The target is crossover junction endodeoxyribonuclease RusA.

Target sequence: MILELPYPPSVNTYWRANGKRRFISKEGVLFKTAVQAICFRDKVGSFGDARLSVNIYIHPRSRRIFDLDNCLKAILDALMSAGVYDDDSQIDMLSIARSTPKPGGSAVVTISEYGTKG

Starting minibinder sequence: QEEDKMELAIWLIIVAEIFMENPKYGKEFKKLGKLFQAYLKTGKKELLEEFRKIARKIANDASKSNKNVKKKVKKAEKEIEKLKKQ

The two are predicted to dock like this:
């Protein structure tokens, strides 16, 4: 299964703190909402509780260097919230890589079952 | 009802693109996201109608000043019409 998502907010932008409490930011809500709509449009089903392999290519907005792991939390949380899988702990293989820049950025996510050896 | 859910998803994706070009629609887009999620859970017709009002207002407003948005909106309307045909 392959999905093209909008560019994710960084982990530092995804959550906001208001003194004592953390909550999802406006940018985080918008990202999760867009991911849910894309999953619904493309008729993305659920993997349920299967063991998963997840591969992510990030198309940055520019050539500026950024930490790849800053993009992970938003993507994985949004996919779980959209019902693609039940829990991040189902992911046995995770890869993330930089790709070429694109205007506005994007993330290409490939998900398949992992550990299908007989 | 599945056609109505798909219609709302198509609209929400287009409004997301409009918001990315012009953040002045952020408040309305946030409300559309909440209505979409509530409609998926409940199927209440009033949520569907409220969603449609807001989405059409944003699409119409953005289409006046941006021909690319106008083309995208027309393409979406055609796609939604196809969903309602057998």
């Amino acid at each position: 299964m392959i999905l093209e998502l909008p560019y994710p907010p960084s982990v530092n932008t995804y959550w906001r703190a208001n003194g004592k409490r953390r909550f999802i930011s406006k940018e985080g809500v918008l990202f999760k909402t867009a991911v849910q709509a894309i999953c619904f449009r493309d008729k993305v089903g659920s993997f349920g509780d299967a063991r998963l392999s997840v591969n992510i290519y990030i198309h940055p907005r520019s050539r500026r260097i950024f930490d790849l792991d800053n993009c992970l939390k938003a993507i994985l949380d949004a996919l779980m919230s959209a019902g693609v899988y039940d829990d991040d702990s189902q992911i046995d293989m995770l890869s993330i890589a930089r790709s070429t820049p694109k205007p506005g950025g994007s993330a290409v996510v490939t998900i398949s079952e992992y550990g299908t050896k007989g | 009802q599945e056609e109505d859910k798909m219609e709302l998803a198509i609209w929400l994706i287009i409004v997301a693109e409009i918001f990315m070009e012009n953040p002045k629609y952020g408040k309305e887009f946030k409300k559309l996201g909440k209505l979409f999620q509530a409609y998926l859970k409940t199927g209440k017709k009033e949520l569907l109608e409220e969603f449609r009002k807001i989405a059409r207002k944003i699409a119409n407003d953005a289409s006046k000043s941006n021909k690319n948005v106008k083309k995208k909106v027309k393409k979406a309307e055609k796609e939604i019409e196809k969903l309602k045909k057998q």

Every structure and outcome described here was computed, and none comes from a measurement.

The first mutant, M6T+A9G+K30R, ranked far worse than the starting design, which remained the current lead. In the binder's first helix, M6 had rested against target F40 and R41, and A9 against target A37 and F40, while K30 in the second helix only grazed target L30. The mutant could not be placed reliably on the target. Threonine and glycine offer less nonpolar surface and suit a helix less well, which may explain the loss, although no single mutation can be blamed.

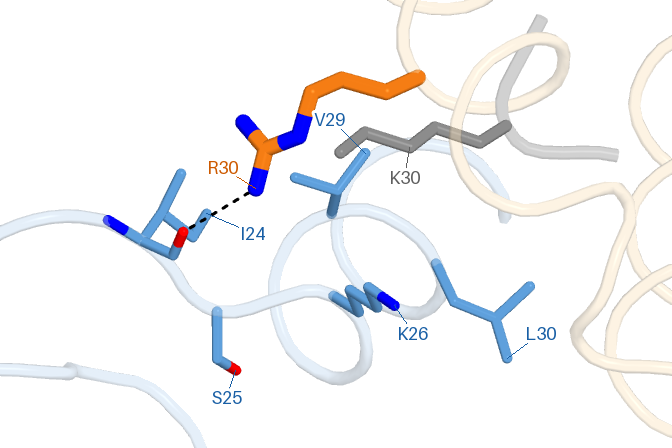
K30R near target I24, S25, K26, V29 and L30, with the old side chain in gray, the new one in orange and target residues in blue. Dashes in these pictures mark polar contacts in a single prediction; the text counts only contacts that most of the models share.

E2N+I13R brought a large predicted loss. Binder E2 had hardly reached target F40, but I13 had nestled against target A37, I38 and R41. No dependable binding mode emerged, plausibly because arginine put a long, charged side chain on a nonpolar patch beside another positive charge.

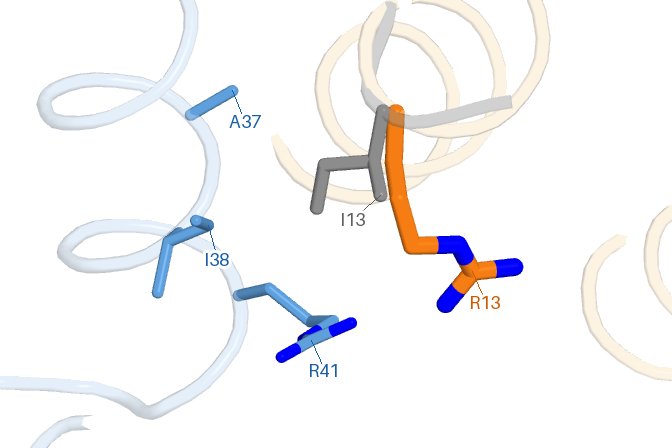
I13R, overlaid on the earlier design's pose, with target A37, I38 and R41.

Predicted affinity decreased sharply with A9M+F29E+G33L. In the current lead, binder A9 lay against target A37 and F40, binder F29 covered target L30, and binder G33 just reached target T33. The mutant's position was too uncertain to assign contacts. Enlarging two small residues may have held the helices off the target, and glutamate is a poor partner for leucine.

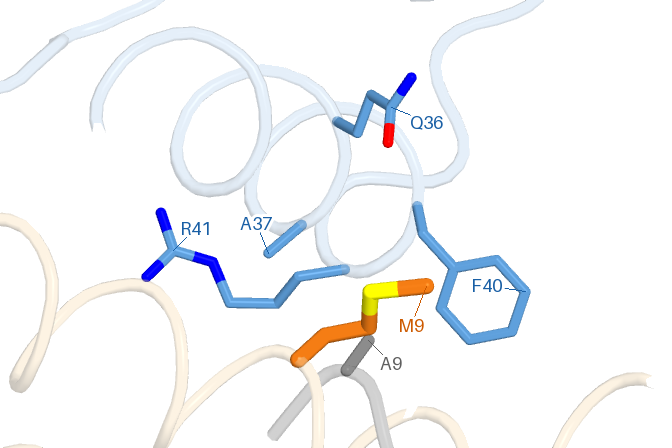
A9M with target Q36, A37, F40 and R41.

E3K+L40M ranked better and became the current lead. Binder position 3 made no lasting target contact in either form, while position 40, in the second helix, lay against target F40 both before and after. Flexible methionine may fit the aromatic ring better than branched leucine, though the charge reversal at position 3 could also have contributed.

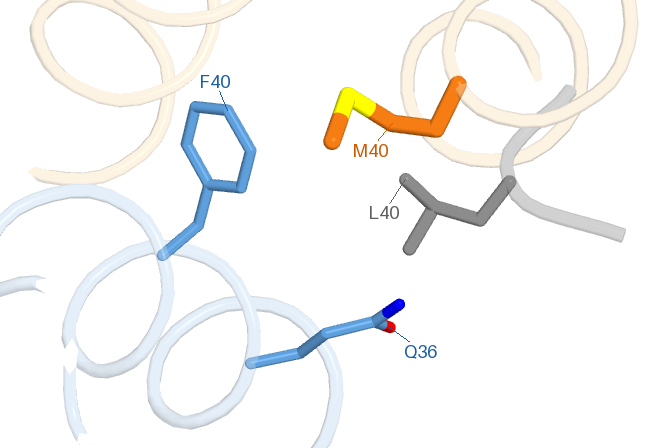
L40M with target Q36 and F40.

M6R was expected to be a weaker binder than the current lead. The methionine's contacts with target F40 and R41 gave way to an arginine lying close to target K43. Trading nonpolar contact for repulsion between positive charges is the likely cause.

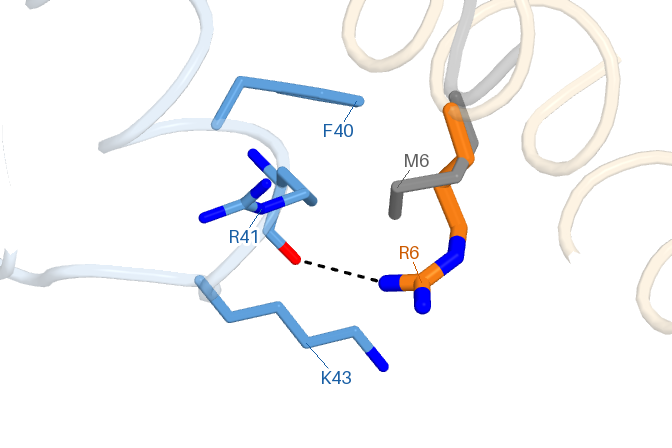
M6R with target F40, R41 and K43.

A16M+E21A left predicted affinity about the same and was not kept. In the first helix, A16 had only brushed target A34, whereas methionine settled against both A34 and P6 of the target. Meanwhile, shortening binder E21 removed its contact with target G104. The two effects may have cancelled, or each may have mattered little.

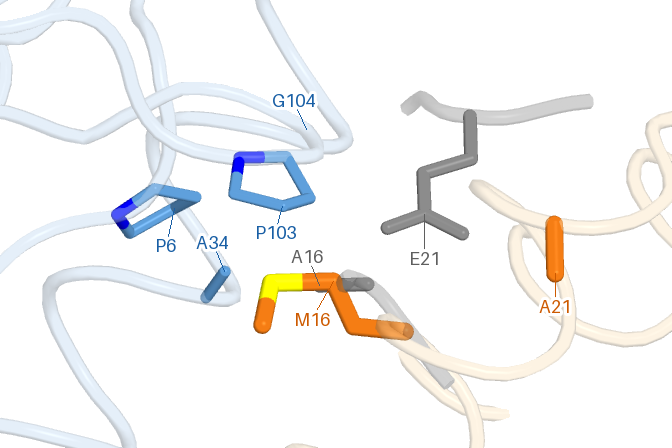
A16M+E21A with target P6, A34, P103 and G104.

G33A+K84R gave a predicted gain, and both mutations were carried forward. Where the binder's glycine had scarcely met target T33, alanine now sat against it. Contacts also appeared between binder I10 and target R41, binder M20 and target P6, and binder K30 and target K26. Position 84, in the fourth helix, had no consistent target contact before or after. A methyl group that fills a small gap and steadies the second helix is an appealing explanation, but G33A was not tested alone.

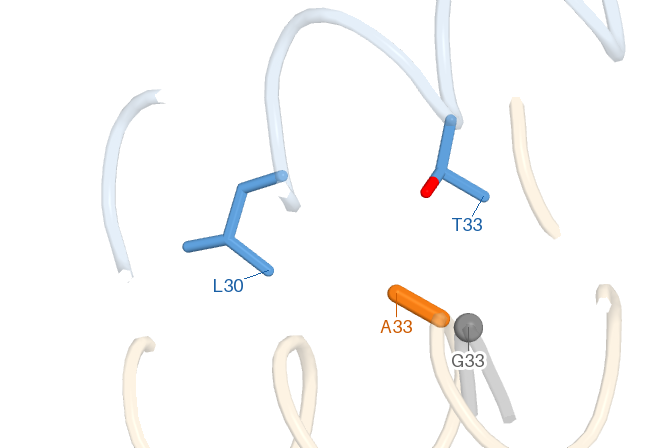
G33A with target L30 and T33.

Predicted affinity increased with E2M+I13V+K30E, making it the current lead. Binder M2 leaned on target F40, which the glutamate had only skimmed, and the smaller V13 preserved the contacts with target A37, I38 and R41. Binder E30 stayed against target K26, turning a pairing of two lysines into a salt bridge. Elsewhere, binder M6 reached target K43 and binder A9 gained target F40 and R41, while binder F19 lost target L30. Both the added nonpolar contact and the matched charges could have helped, and their shares cannot be separated.

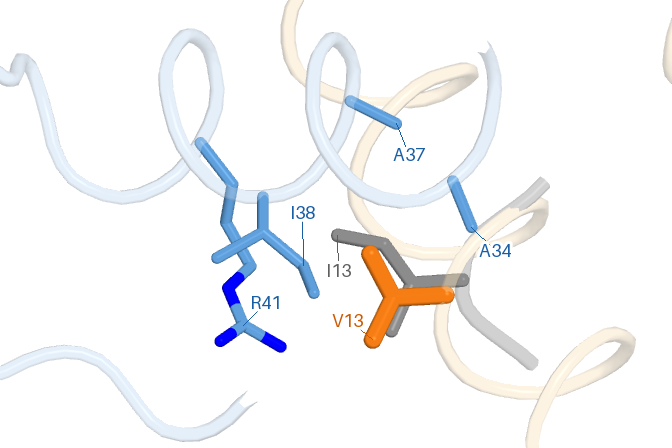
I13V with target A34, A37, I38 and R41.

M6R+M20I ranked lower and was set aside. Binder R6 still touched target F40 and K43, but it lost target R41 and again brought a positive charge near that lysine. Further along the first helix, M20 had lain against target loop residues P6, Y7 and G104, whereas isoleucine only grazed P6 and G104. Binder E21 also lost target P103. The result agrees with that of M6R alone, so the cost of M20I itself is uncertain.

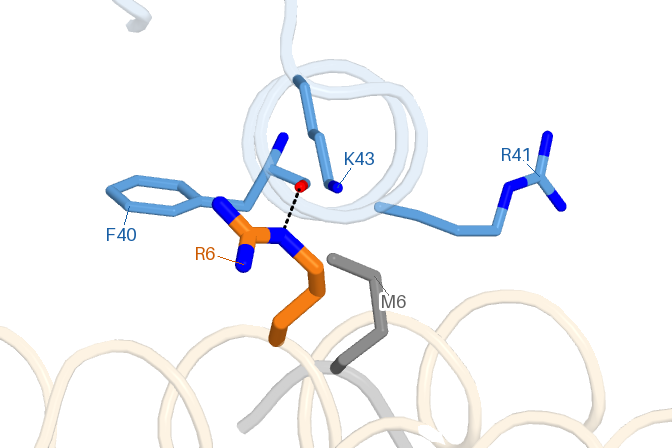
M6R beside target F40, R41 and K43.

K5T+A33V+F36L was expected to be a much weaker binder. Binder K5 had rested on target F40, binder A33 on target T33, and binder F36 across target T33, Q36 and A37. The modelling found no convincing placement for the mutant. Valine may have crowded a space suited to alanine, while the other two mutations shortened side chains that had reached the target helix.

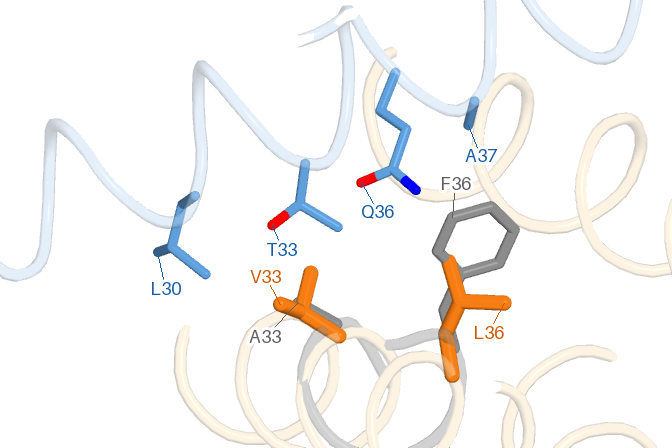
A33V+F36L, overlaid on the earlier design's pose, with target L30, T33, Q36 and A37.

P23G ranked higher and was adopted into the current lead. Neither proline nor glycine at this binder loop position made a persistent target contact. Elsewhere, binder E30 gained target L30, while contacts disappeared between binder A9 and target F40, binder V13 and target R41, and binder M20 and target P6. These shifts do not explain the gain. Possibly a more flexible loop let the helices settle differently.

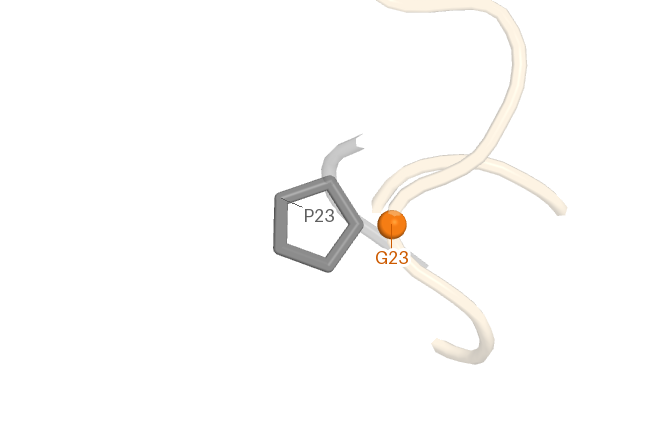
P23G, with no target residue close enough to be drawn.

With L12F, predicted affinity decreased. Leucine in the first helix had fitted against target T33 and A37. Phenylalanine kept both and added target A34, and binder A9 regained target F40. Extra contacts therefore did not mean a better design, perhaps because the rigid ring was awkward to accommodate so near the target helix.

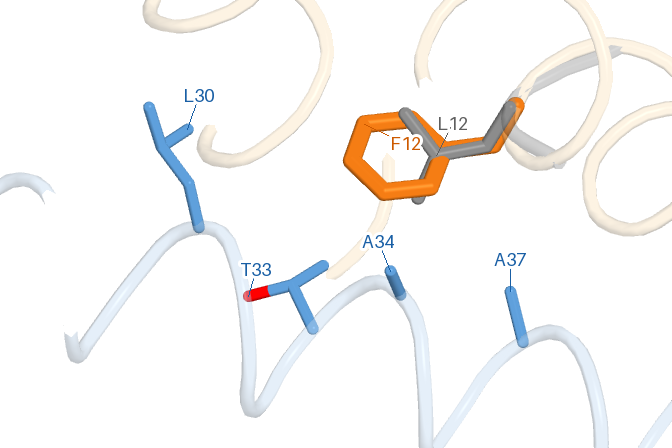
L12F with target L30, T33, A34 and A37.

K5E ranked about level with the current lead and was not retained. Both side chains lay against target F40. Since reversing the charge mattered little, this contact probably relies on the carbon stem that lysine and glutamate share.

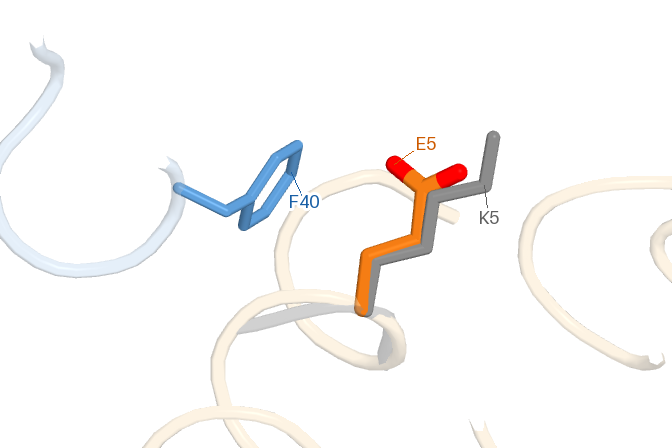
K5E with target F40.

A large predicted loss followed from M20E+A33V+F36K. Binder position 20 exchanged its contact with target Y7 for one with target P6 and a salt bridge to target R61, and binder V33 remained against target T33. Binder K36, however, only brushed target Q36, where phenylalanine had spanned target T33, Q36 and A37. Binder Q37 lost its hydrogen bond and packing with target T33, and binder M40 left target F40, although binder F19 regained target L30. The second helix seems to have loosened beyond what a new salt bridge could repay. Both mutants that combined A33V with replacement of F36 fared badly, so either change could be responsible.

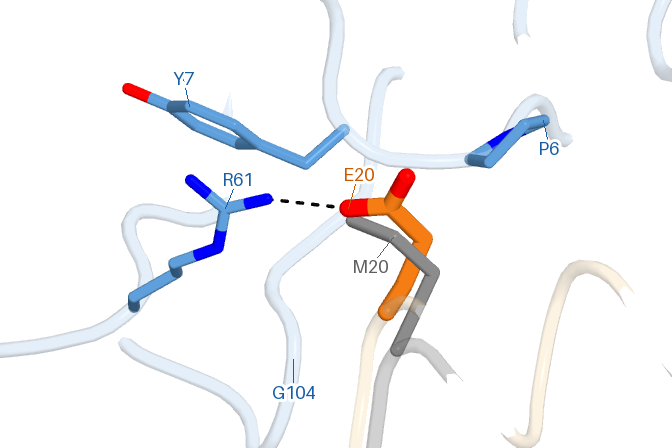
M20E with target P6, Y7, R61 and G104.

L12Y ranked worse than the current lead. Tyrosine kept leucine's contacts with target T33 and A37, added target A34 and formed a hydrogen bond to the backbone of target L30. Binder Q37 gained a hydrogen bond to target Q36, while binder M20 lost target Y7. As both aromatic replacements ranked lower despite added contacts, leucine's size and shape probably suit this site better.

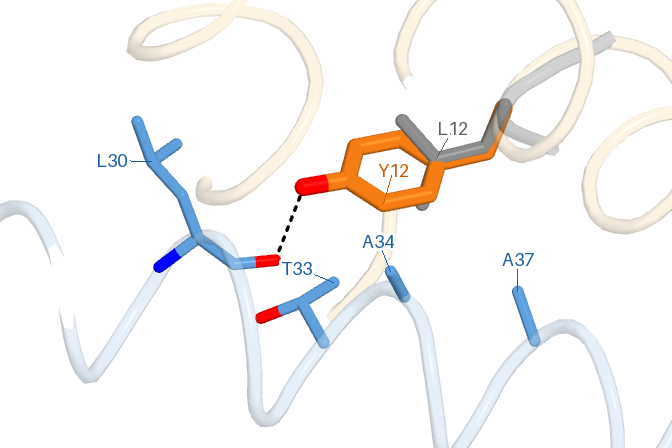
L12Y with target L30, T33, A34 and A37.

I10F made no appreciable difference to predicted affinity and was not kept. Either side chain in the first helix lay against target R41, and the mutant lost the contact between binder F36 and target T33. An aromatic ring can pair favorably with arginine, but no net benefit appeared here.

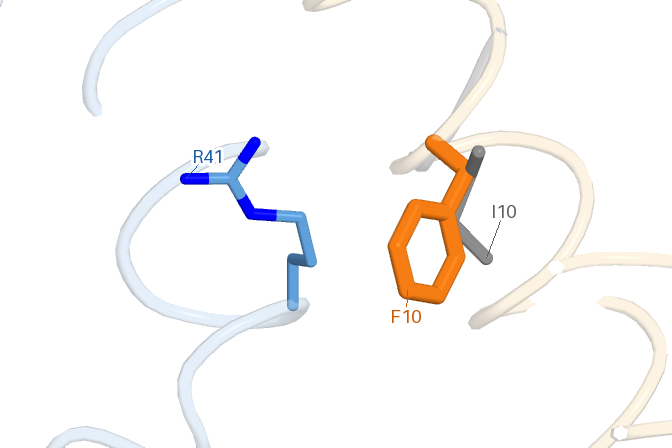
I10F with target R41.

The best design overall was the lead established by P23G. It carried E2M+E3K+I13V+P23G+K30E+G33A+L40M+K84R, ranked far better than the starting design and had a confidently predicted interface.

Final sequence: QMKDKMELAIWLVIVAEIFMENGKYGKEFEKLAKLFQAYMKTGKKELLEEFRKIARKIANDASKSNKNVKKKVKKAEKEIEKLRKQ

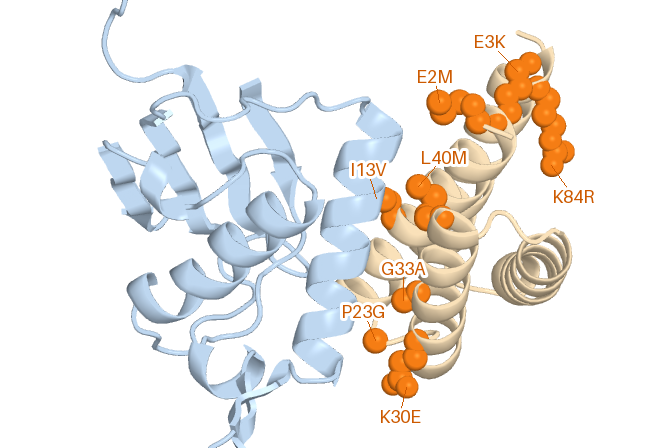
The whole final complex, with the target in pale blue, the binder in pale orange and side chains that differ from the start as orange spheres.

The predictions favor a binder that lays two helices along the target helix running from K26 to R41, mostly through nonpolar contacts. Around target F40 they favor flexible side chains: methionines at binder positions 2, 6 and 40, and either lysine or glutamate at 5. Against target T33, A37 and I38, the preferred binder combines small A9 and A33 with aliphatic L12 and V13 and the ring of F36, while its Q37 donates or accepts a hydrogen bond with target T33. At the edges, binder F29 covers target L30, an acidic residue at binder position 30 complements target K26, and isoleucine or phenylalanine at position 10 meets target R41. Binder M20 and E21 reach the target loops at Y7 and P103, and glycine is preferred to proline at binder loop position 23.

The clearest things to avoid, each tested alone, are arginine at binder position 6, near target K43, and phenylalanine or tyrosine at position 12. Combined mutants also argue, less specifically, against charged residues at binder positions 13, 29 and 36, removing the ring at 36, resizing A9, or going beyond alanine at 33. An added contact, hydrogen bond or salt bridge did not by itself ensure a predicted gain, so each is best judged by how the rest of the interface fits around it.